Target: Alpha-1,2-mannosidase family domain protein, from Mycobacterium (the sequence may be one domain of it): MTVNVPRPIVTIAPGTTGTVTLDAQRMIDGAGDYTITGMSTAGGITVAPVSGRFANDGSASVNVAITVSQAVPEEYYLVYLTTTVGESNRSSVVLVVVMDMESYG

Starting binder, a minibinder of 93 residues: SKFREILEDFQEDLAEELRNFTVDDDGSKSERKKAYKSLHDSILKAVARFIKEFQEELDEEGGDDPEYIKEFEKYIAMAAKLLKSVRKIIRAL

A model of the two together, with the target as the first chain:
């Protein structure tokens, strides 16, 4: 399978949830189910696990929720996403910019 | 290796963004803030390109190599320090 994160940087205010889109394409016949999990380099940033099935054309476009607790300092953090299909695993990297919603334009 | 090229290209991208950055010190607060926000955005775009290239190289190598991950994280940390410095300037304006 191939995995692409078109926008690998997401800005999320402390105490809120943001999303990142992951596009996957299966390359071989087989199980049509995927699972996406994630891990952050920082405590207080969590990734909601997602499971689903590929469309008939072998594609999936998945919104992955990332929650930043209120106590997380306003800095830059890595989140590693793991997409699993059968015995195959693919890792993706997202940079989370933790920043106050008072904008910046 | 291609991985070393990716790291060097990233450093070059950052250096080019800093080298091309200008701001009019006599400009309004709004104009100076806009310039630094543009720099912050340009650095983030370079980071996004670096992440994509790193991901593609890992996929070609057939898995995660701990040494490559460690180097990647070191370069991201360097960029994060730069981004934090630029953001501090923006907030002060």
């Amino acid at each position: 399978m191939t995995v692409n994160v078109p926008r690998p940087i997401v800005t999320i205010a402390p105490g809120t949830t943001g999303t990142v889109t992951l596009d996957a394409q299966r390359m071989i016949d087989g199980a049509g189910d995927y699972t996406i999990t994630g891990m952050s380099t920082a405590g207080g940033i969590t990734v909601a696990p997602v499971s689903g099935r590929f469309a008939n054309d072998g594609s999936a476009s998945v919104n992955v929720a990332i929650t930043v607790s209120q106590a997380v300092p306003e800095e830059y953090y890595l989140v590693y996403l793991t997409t699993t299909v059968g015995e195959s695993n693919r890792s993706s990297v997202v940079l989370v910019v933790v920043m106050d919603m008072e904008s910046y334009g | 290796s291609k991985f070393r090229e990716i790291l060097e290209d990233f450093q070059e991208d950052l250096a080019e963004e800093l080298r091309n950055f200008t701001v009019d010190d006599d400009g309004s607060k709004s104009e100076r803030k806009k310039a630094y926000k543009s720099l912050h955005d340009s650095i983030l775009k370079a980071v996004a390109r670096f992440i994509k290239e790193f991901q593609e190289e890992l996929d070609e190598e057939g898995g995660d190599d701990p040494e490559y991950i460690k180097e990647f994280e070191k370069y991201i940390a360097m960029a994060a320090k730069l981004l934090k410095s630029v953001r501090k300037i923006i907030r002060a304006l």

Every structure here is predicted, and every verdict on binding is computed from the interface of such a structure; nothing has been measured.

## Trial 1: D64E

Residue 64 of the binder lies in the loop between helix 2 and helix 3. What does one extra methylene do there, if the negative charge stays the same?

Result: the predicted effect is neutral, and the parent stays as it is. In the parent, D64 hydrogen-bonds to the target's S91. With the D64E mutation, the model no longer places the interface reliably, so the fate of that bond can't be read. Aspartate and glutamate share a charge and differ mainly in length, which may be why so little changes.

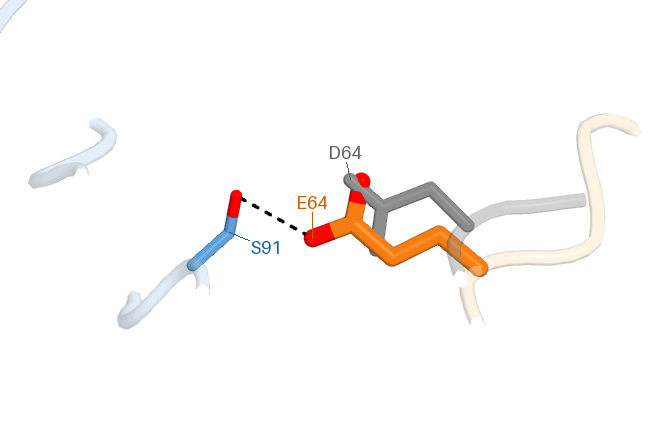
D64E, with the old side chain in gray, the new one in orange and the target's S91 in blue. Throughout, dashed lines are the polar contacts of just the one model drawn; some don't hold up in repeat predictions, and the text doesn't count them.

## Trial 2: E73A/R87F

Both of these residues sit on helix 3. What happens if a glutamate is cut back to alanine while, further along, an arginine becomes phenylalanine?

Result: predicted affinity is lower, and the parent is kept. Before the change, E73 packs against L78 and Y80 of the target and hydrogen-bonds to Y80. R87 packs against E74, Y76 and M99, and its side chain hydrogen-bonds to the backbone of E74 and V98. The double mutant gives no dependable placement to compare. Both mutations remove a charged group that has polar partners, a likely reason for the loss, but the pair can't say which one matters more.

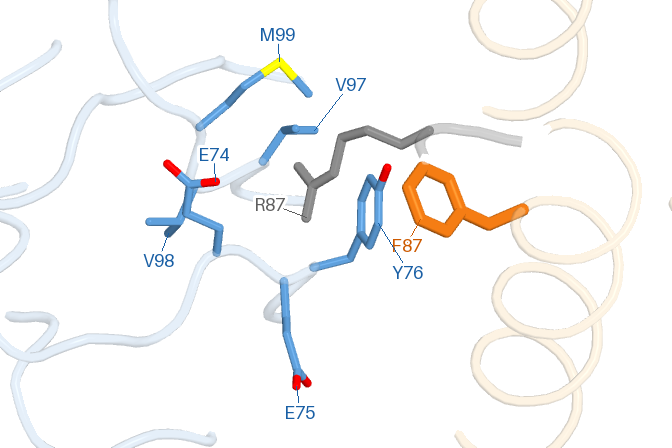
R87F, with the mutant laid onto the parent's pose and the target's E74, E75, Y76, V97, V98 and M99 drawn.

## Trial 3: L44I

Leucine and isoleucine have the same atoms, branched differently. Does it matter which of them occupies position 44, on helix 2?

Result: yes, the predicted effect is negative, and L44 remains. In the parent, this leucine packs against I9, on a strand of the target. The model doesn't settle on a trustworthy position for I44. Since greasiness is nearly unchanged, the shape of the side chain is the probable issue.

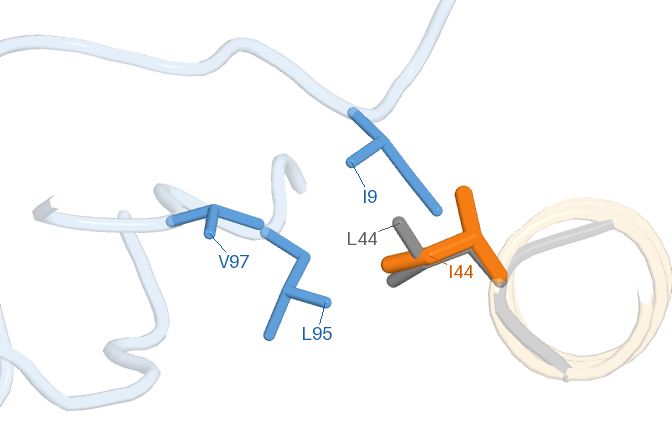
L44I, with the mutant laid onto the parent's pose and the target's I9, L95 and V97 drawn.

## Trial 4: K33R/G63P

Now take two positions far apart in the binder: 33 on helix 2, and 63 in the loop that follows it. What might arginine for lysine and proline for glycine do together?

Result: predicted affinity is much higher, and the double mutant becomes the new parent. The contacts say little about why. Neither K33 nor G63 has a steady partner on the target; afterwards R33 only grazes Y104, and P63 still touches nothing. Proline is far less flexible than glycine, so a steadier loop may contribute, but the two mutations arrive together and the credit can't be divided.

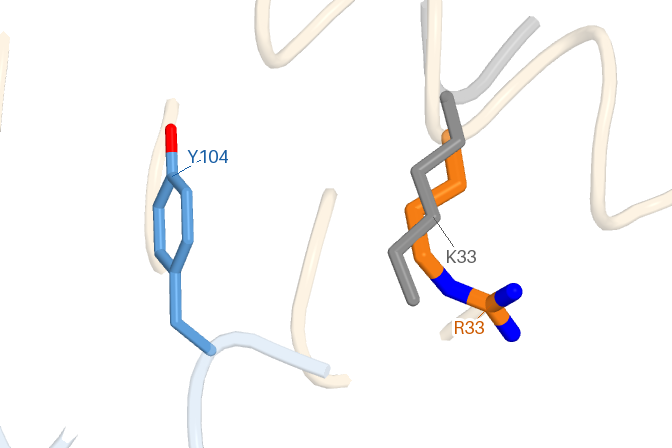
K33R, with the target's Y104 drawn.

## Trial 5: L58F

Position 58 is on helix 2, and K33R/G63P is now part of the background. Can exchanging leucine for the larger, aromatic phenylalanine alter binding here?

Result: the predicted effect is positive, and L58F joins the parent. Yet neither L58 nor F58 contacts the target. The differences appear elsewhere: the side chain of R87 gains a hydrogen bond to the backbone of V98, while I51 loses its packing against V93. One contact gained and one lost don't account for the improvement, so any benefit from the bulkier ring is probably indirect.

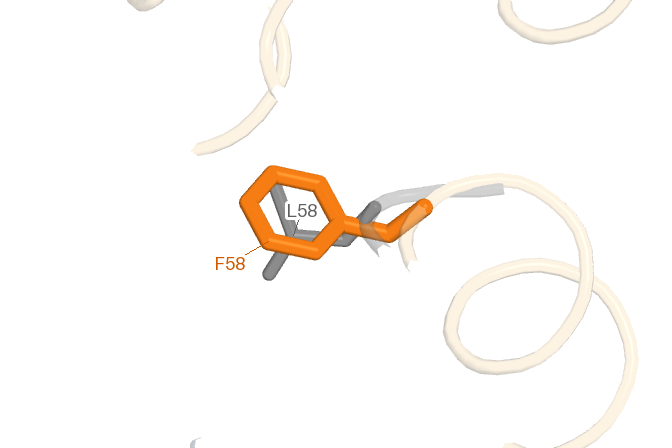
L58F, where no target residue is close enough to be drawn.

## Trial 6: K37Q/K84Y

Here two lysines give up their charge, one on helix 2 and one on helix 3. How much does the interface depend on them?

Result: predicted affinity is essentially unchanged, and the parent stands. K37 had been packing against Y104, with its side chain hydrogen-bonded to the backbone of Y104 and G105; Q37 keeps only a light touch on Y104. K84 had formed a salt bridge with E75; Y84 merely brushes E74, E75 and Y76. Weaker contacts without a penalty suggest that these two lysines, at least when changed together, are not essential to the prediction.

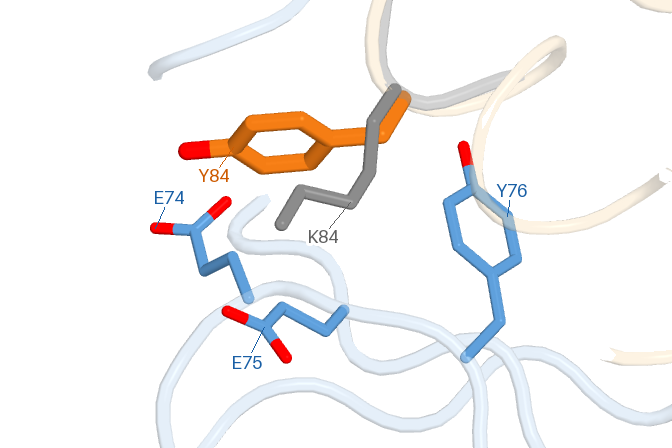
K84Y, with the target's E74, E75 and Y76 drawn.

## Trial 7: A48V/Q55K

Both positions are on helix 2, two turns apart. What follows when a small alanine grows into valine and a neutral glutamine becomes a charged lysine?

Result: the predicted effect is neutral again, and neither mutation is carried forward. In the parent, A48 packs against I9, and the side chain of Q55 hydrogen-bonds to the backbone of S91. In the mutant, neither V48 nor K55 holds a steady contact, and the binder adopts a different pose. The new pose may compensate for what is lost, but these contacts don't show how.

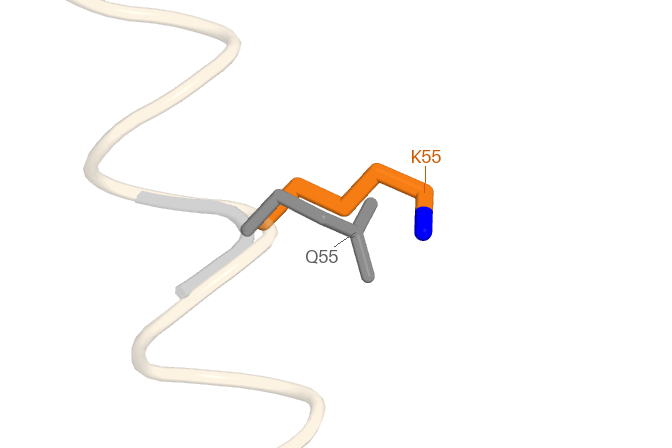
Q55K, with the old binder laid onto the new pose and no target residue close enough to be drawn.

## Trial 8: L44D/E73M

What if the chemistry is reversed at two places at once, with a leucine on helix 2 made acidic and a glutamate on helix 3 made hydrophobic?

Result: predicted affinity is much lower, and the parent is retained. Its L44 packs against I9 and its E73 hydrogen-bonds to Y80; D44 and M73 hold neither contact, and the binder shifts to another pose. A charge is poorly suited to sit against isoleucine, and methionine can't replace glutamate's carboxylate. Either mismatch could be responsible, and this mutant doesn't separate them.

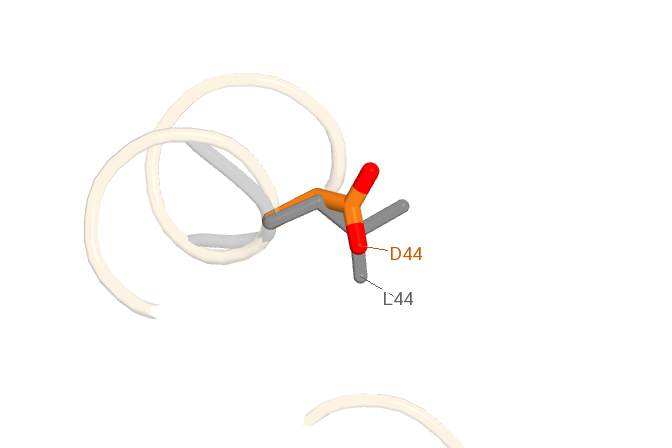
L44D, with the old binder laid onto the new pose and no target residue close enough to be drawn.

## Trial 9: L44Q

Suppose only position 44 changes, and the replacement is polar but uncharged. Is glutamine, close to leucine in size, an acceptable neighbor for I9?

Result: the predicted effect is strongly negative, so L44 stays. The leucine's packing against I9 is the contact at stake, and the model gives no reliable placement for Q44. Because this mutation stands alone, the loss belongs to position 44. A polar amide beside a greasy isoleucine is a plausible cause.

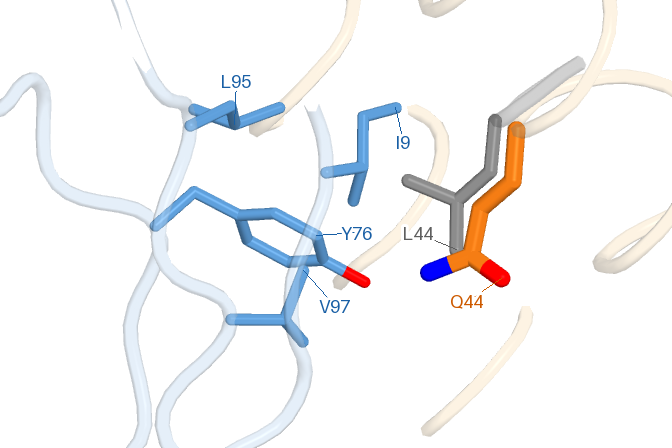
L44Q, with the target's I9, Y76, L95 and V97 drawn.

## Trial 10: A80L

On helix 3, position 80 holds a small alanine. Would a larger hydrophobic side chain give the binder a better grip?

Result: predicted affinity is much lower, and the alanine is kept. This is instructive, because the mutation does add contact: A80 packs against Y76 alone, whereas L80 packs against both Y76 and L95. The cost shows up around it. K52 loses its hydrogen bond to the backbone of P6, and R87 loses its packing on E74 and its bond to the backbone of V98, although it gains a salt bridge with E75. The extra bulk probably disturbs neighboring contacts.

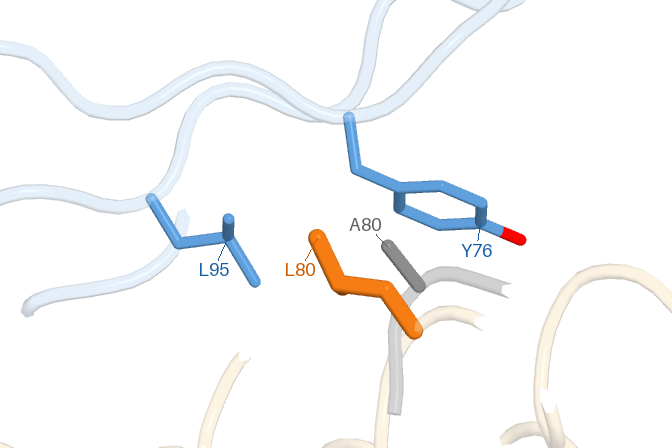
A80L, with the target's Y76 and L95 drawn.

## Trial 11: K84R

Lysine and arginine both carry a positive charge, but arginine spreads it over a broader group. Does position 84, on helix 3, notice the difference?

Result: the predicted effect is positive, and K84R enters the parent beside K33R, G63P and L58F. The salt bridge with E75 is present both before and after. Around it, A48 gains packing against P8 and R91 gains a hydrogen bond to S103, while R87 gives up its bond to the backbone of V98. Arginine's broader charged group may suit E75 better, though the retained salt bridge alone doesn't prove it.

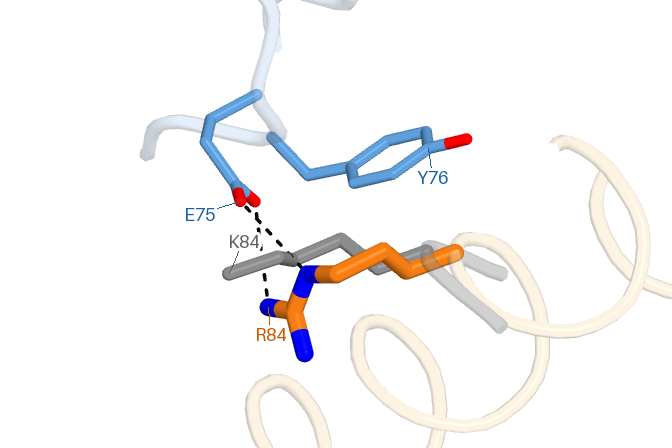
K84R, with the target's E75 and Y76 drawn.

## Trial 12: E73K/A77E

These neighbors are one turn apart on helix 3. What happens if the glutamate turns positive and the alanine turns negative, so that a negative charge moves along the helix?

Result: predicted affinity is much lower, and the parent is unchanged. Its E73 packs against L78 and hydrogen-bonds to Y80; K73 makes only faint contact with those two residues. Position 77 has no steady target contact in either form. The reversed charge at 73 is the likelier culprit, although the pair by itself can't prove it.

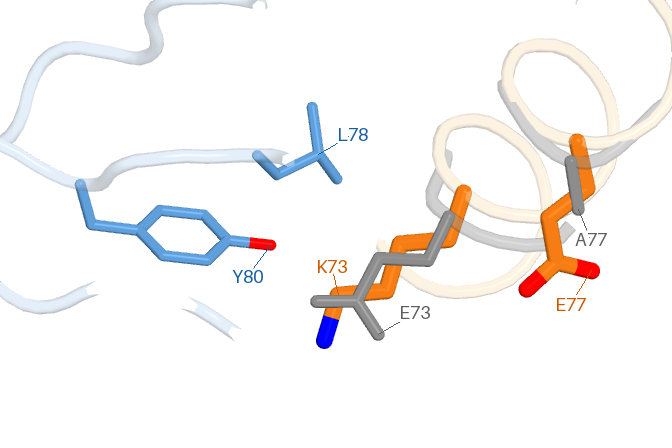
E73K and A77E, with the target's L78 and Y80 drawn.

## Trial 13: F72W

Tryptophan is aromatic like phenylalanine, only larger. Is there any advantage in the bigger ring system at position 72 of helix 3?

Result: no, the predicted effect is negative, and F72 remains. The list of partners is identical, since both F72 and W72 pack against L78 and V93. The contacts therefore don't explain the drop; the added size may simply fit less well.

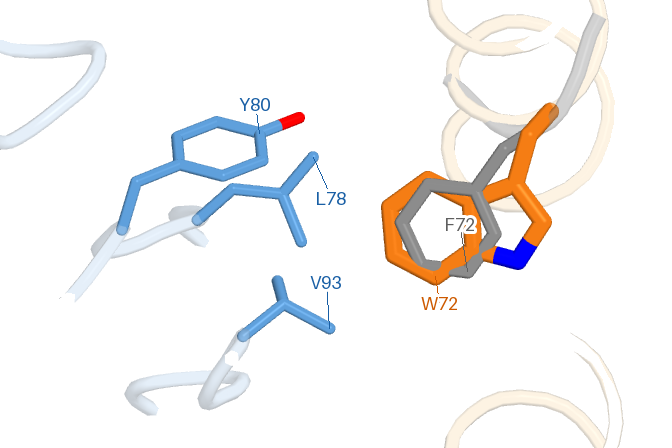
F72W, with the target's L78, Y80 and V93 drawn.

## Trial 14: R87F

Position 87 returns, this time with its mutation alone. Can an aromatic ring do the work of arginine near the end of helix 3?

Result: predicted affinity is much lower, and R87 is kept. In this parent the arginine packs against E74 and M99, and the model finds no reliable placement once phenylalanine takes over. The ring could still offer a surface to M99, but it has no positive charge to set beside the acidic E74, which probably matters here.

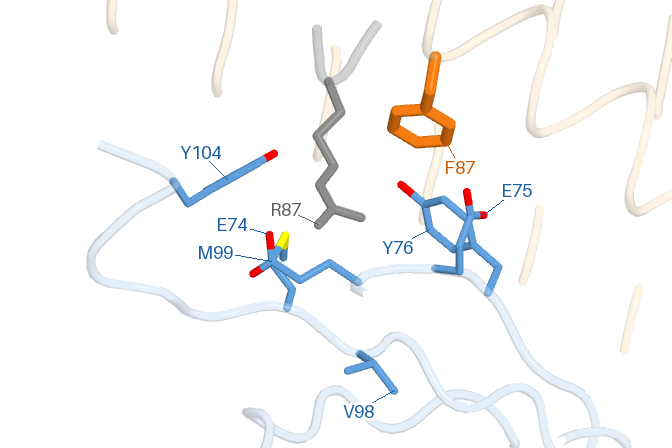
R87F, with the mutant laid onto the parent's pose and the target's E74, E75, Y76, V98, M99 and Y104 drawn.

## Trial 15: L44V/E73D

Both replacements are conservative: valine is still hydrophobic and aspartate is still acidic, but each is shorter than what it replaces. Is keeping the chemical type enough?

Result: the predicted effect is strongly negative, and the parent holds. L44's packing against I9 disappears, as do E73's packing against L78 and its hydrogen bond to Y80, and the pose changes. Shorter side chains may fail to reach their partners, but the two mutations can't be weighed separately.

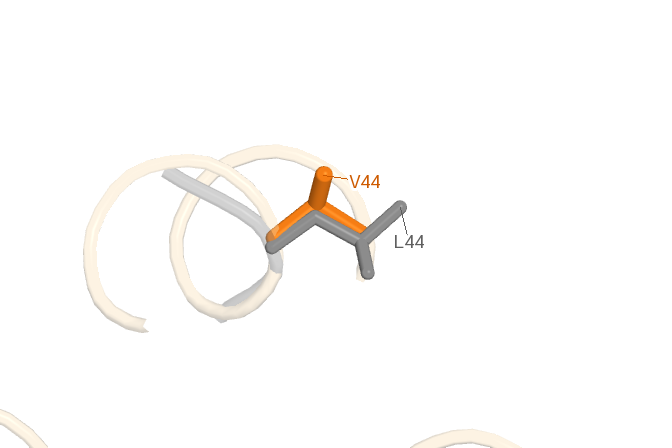
L44V, with the old binder laid onto the new pose and no target residue close enough to be drawn.

## Trial 16: I76L

At position 76 on helix 3, the exchange of trial 3 runs the other way, from isoleucine to leucine. Is this site any more forgiving?

Result: predicted affinity is lower, and I76 stays. Both side chains pack against L78, so the listed contacts give no reason for the decline. With size and polarity so similar, side-chain shape is the best guess.

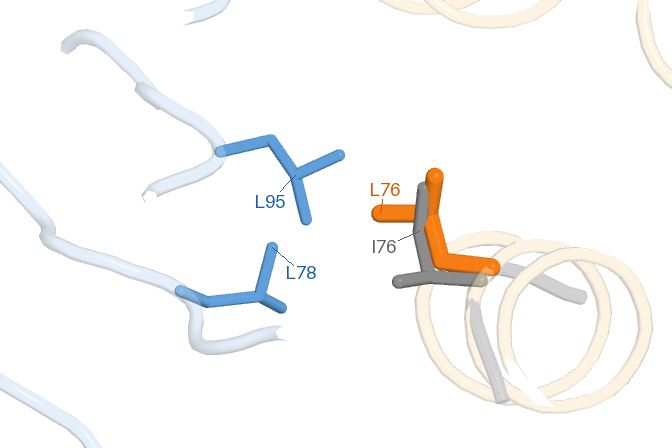
I76L, with the target's L78 and L95 drawn.

## Trial 17: A77E

What does the glutamate at position 77 do when E73 is left intact?

Result: the predicted effect is neutral, and the parent is retained. Neither A77 nor E77 has a steady contact with the target, which fits the lack of response. It also sharpens the reading of trial 12, made on this same parent: with A77E harmless alone, E73K probably accounts for most of that loss.

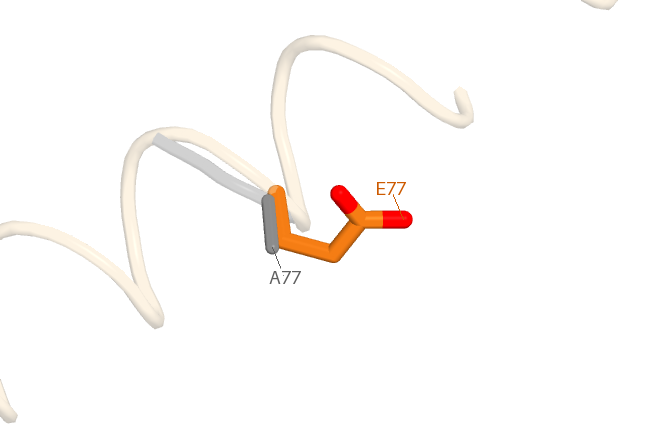
A77E, where no target residue is close enough to be drawn.

## The overall best

The best design is the parent that emerges from trial 11, carrying K33R/G63P/L58F/K84R. Its predicted affinity is much higher than that of the starting binder, and its modelled interface is confident.

Final binder: SKFREILEDFQEDLAEELRNFTVDDDGSKSERRKAYKSLHDSILKAVARFIKEFQEEFDEEGPDDPEYIKEFEKYIAMAAKLLRSVRKIIRAL

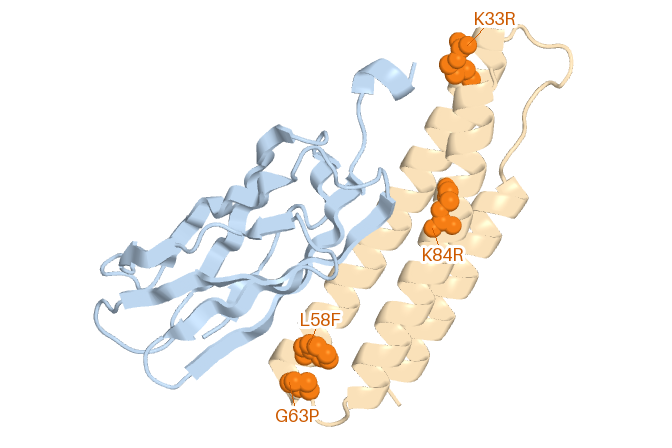
The whole final complex, with the target in pale blue, the binder in pale orange and the side chains that differ from the start shown as orange spheres.

## What this target wants from a binder

The predictions favor two helices that set hydrophobic side chains against the target's greasy surface and charged ones against its acidic and basic residues. On helix 2, position 44 wants leucine against I9: isoleucine and glutamine each do worse alone, and the mutants containing valine or aspartate do too. On helix 3, phenylalanine at 72 and isoleucine at 76 are preferred over tryptophan and leucine, and position 80, beside Y76, should stay small.

The polar positions are just as particular. Glutamate at 73 pairs with Y80, and every mutant that changes it loses predicted affinity, though always in company with another mutation; the case against lysine is the clearest. Arginine at 87, near E74 and M99, shouldn't become phenylalanine. At 84, facing E75, arginine is favored over lysine, yet the loss of charge is tolerated when K37Q comes with it. D59 and R91 form salt bridges with R90 and E74 in the final model, but neither is tested by mutation.

Some gains come from outside the main contacts. Phenylalanine at 58 helps without touching the target, and arginine at 33 with proline at 63 helps as a pair. Positions 64 and 77 tolerate the changes tried. What the predictions advise against is a polar group facing I9, extra bulk at 72 or 80, and the assumption that more contact, or a similar side chain, must mean stronger binding.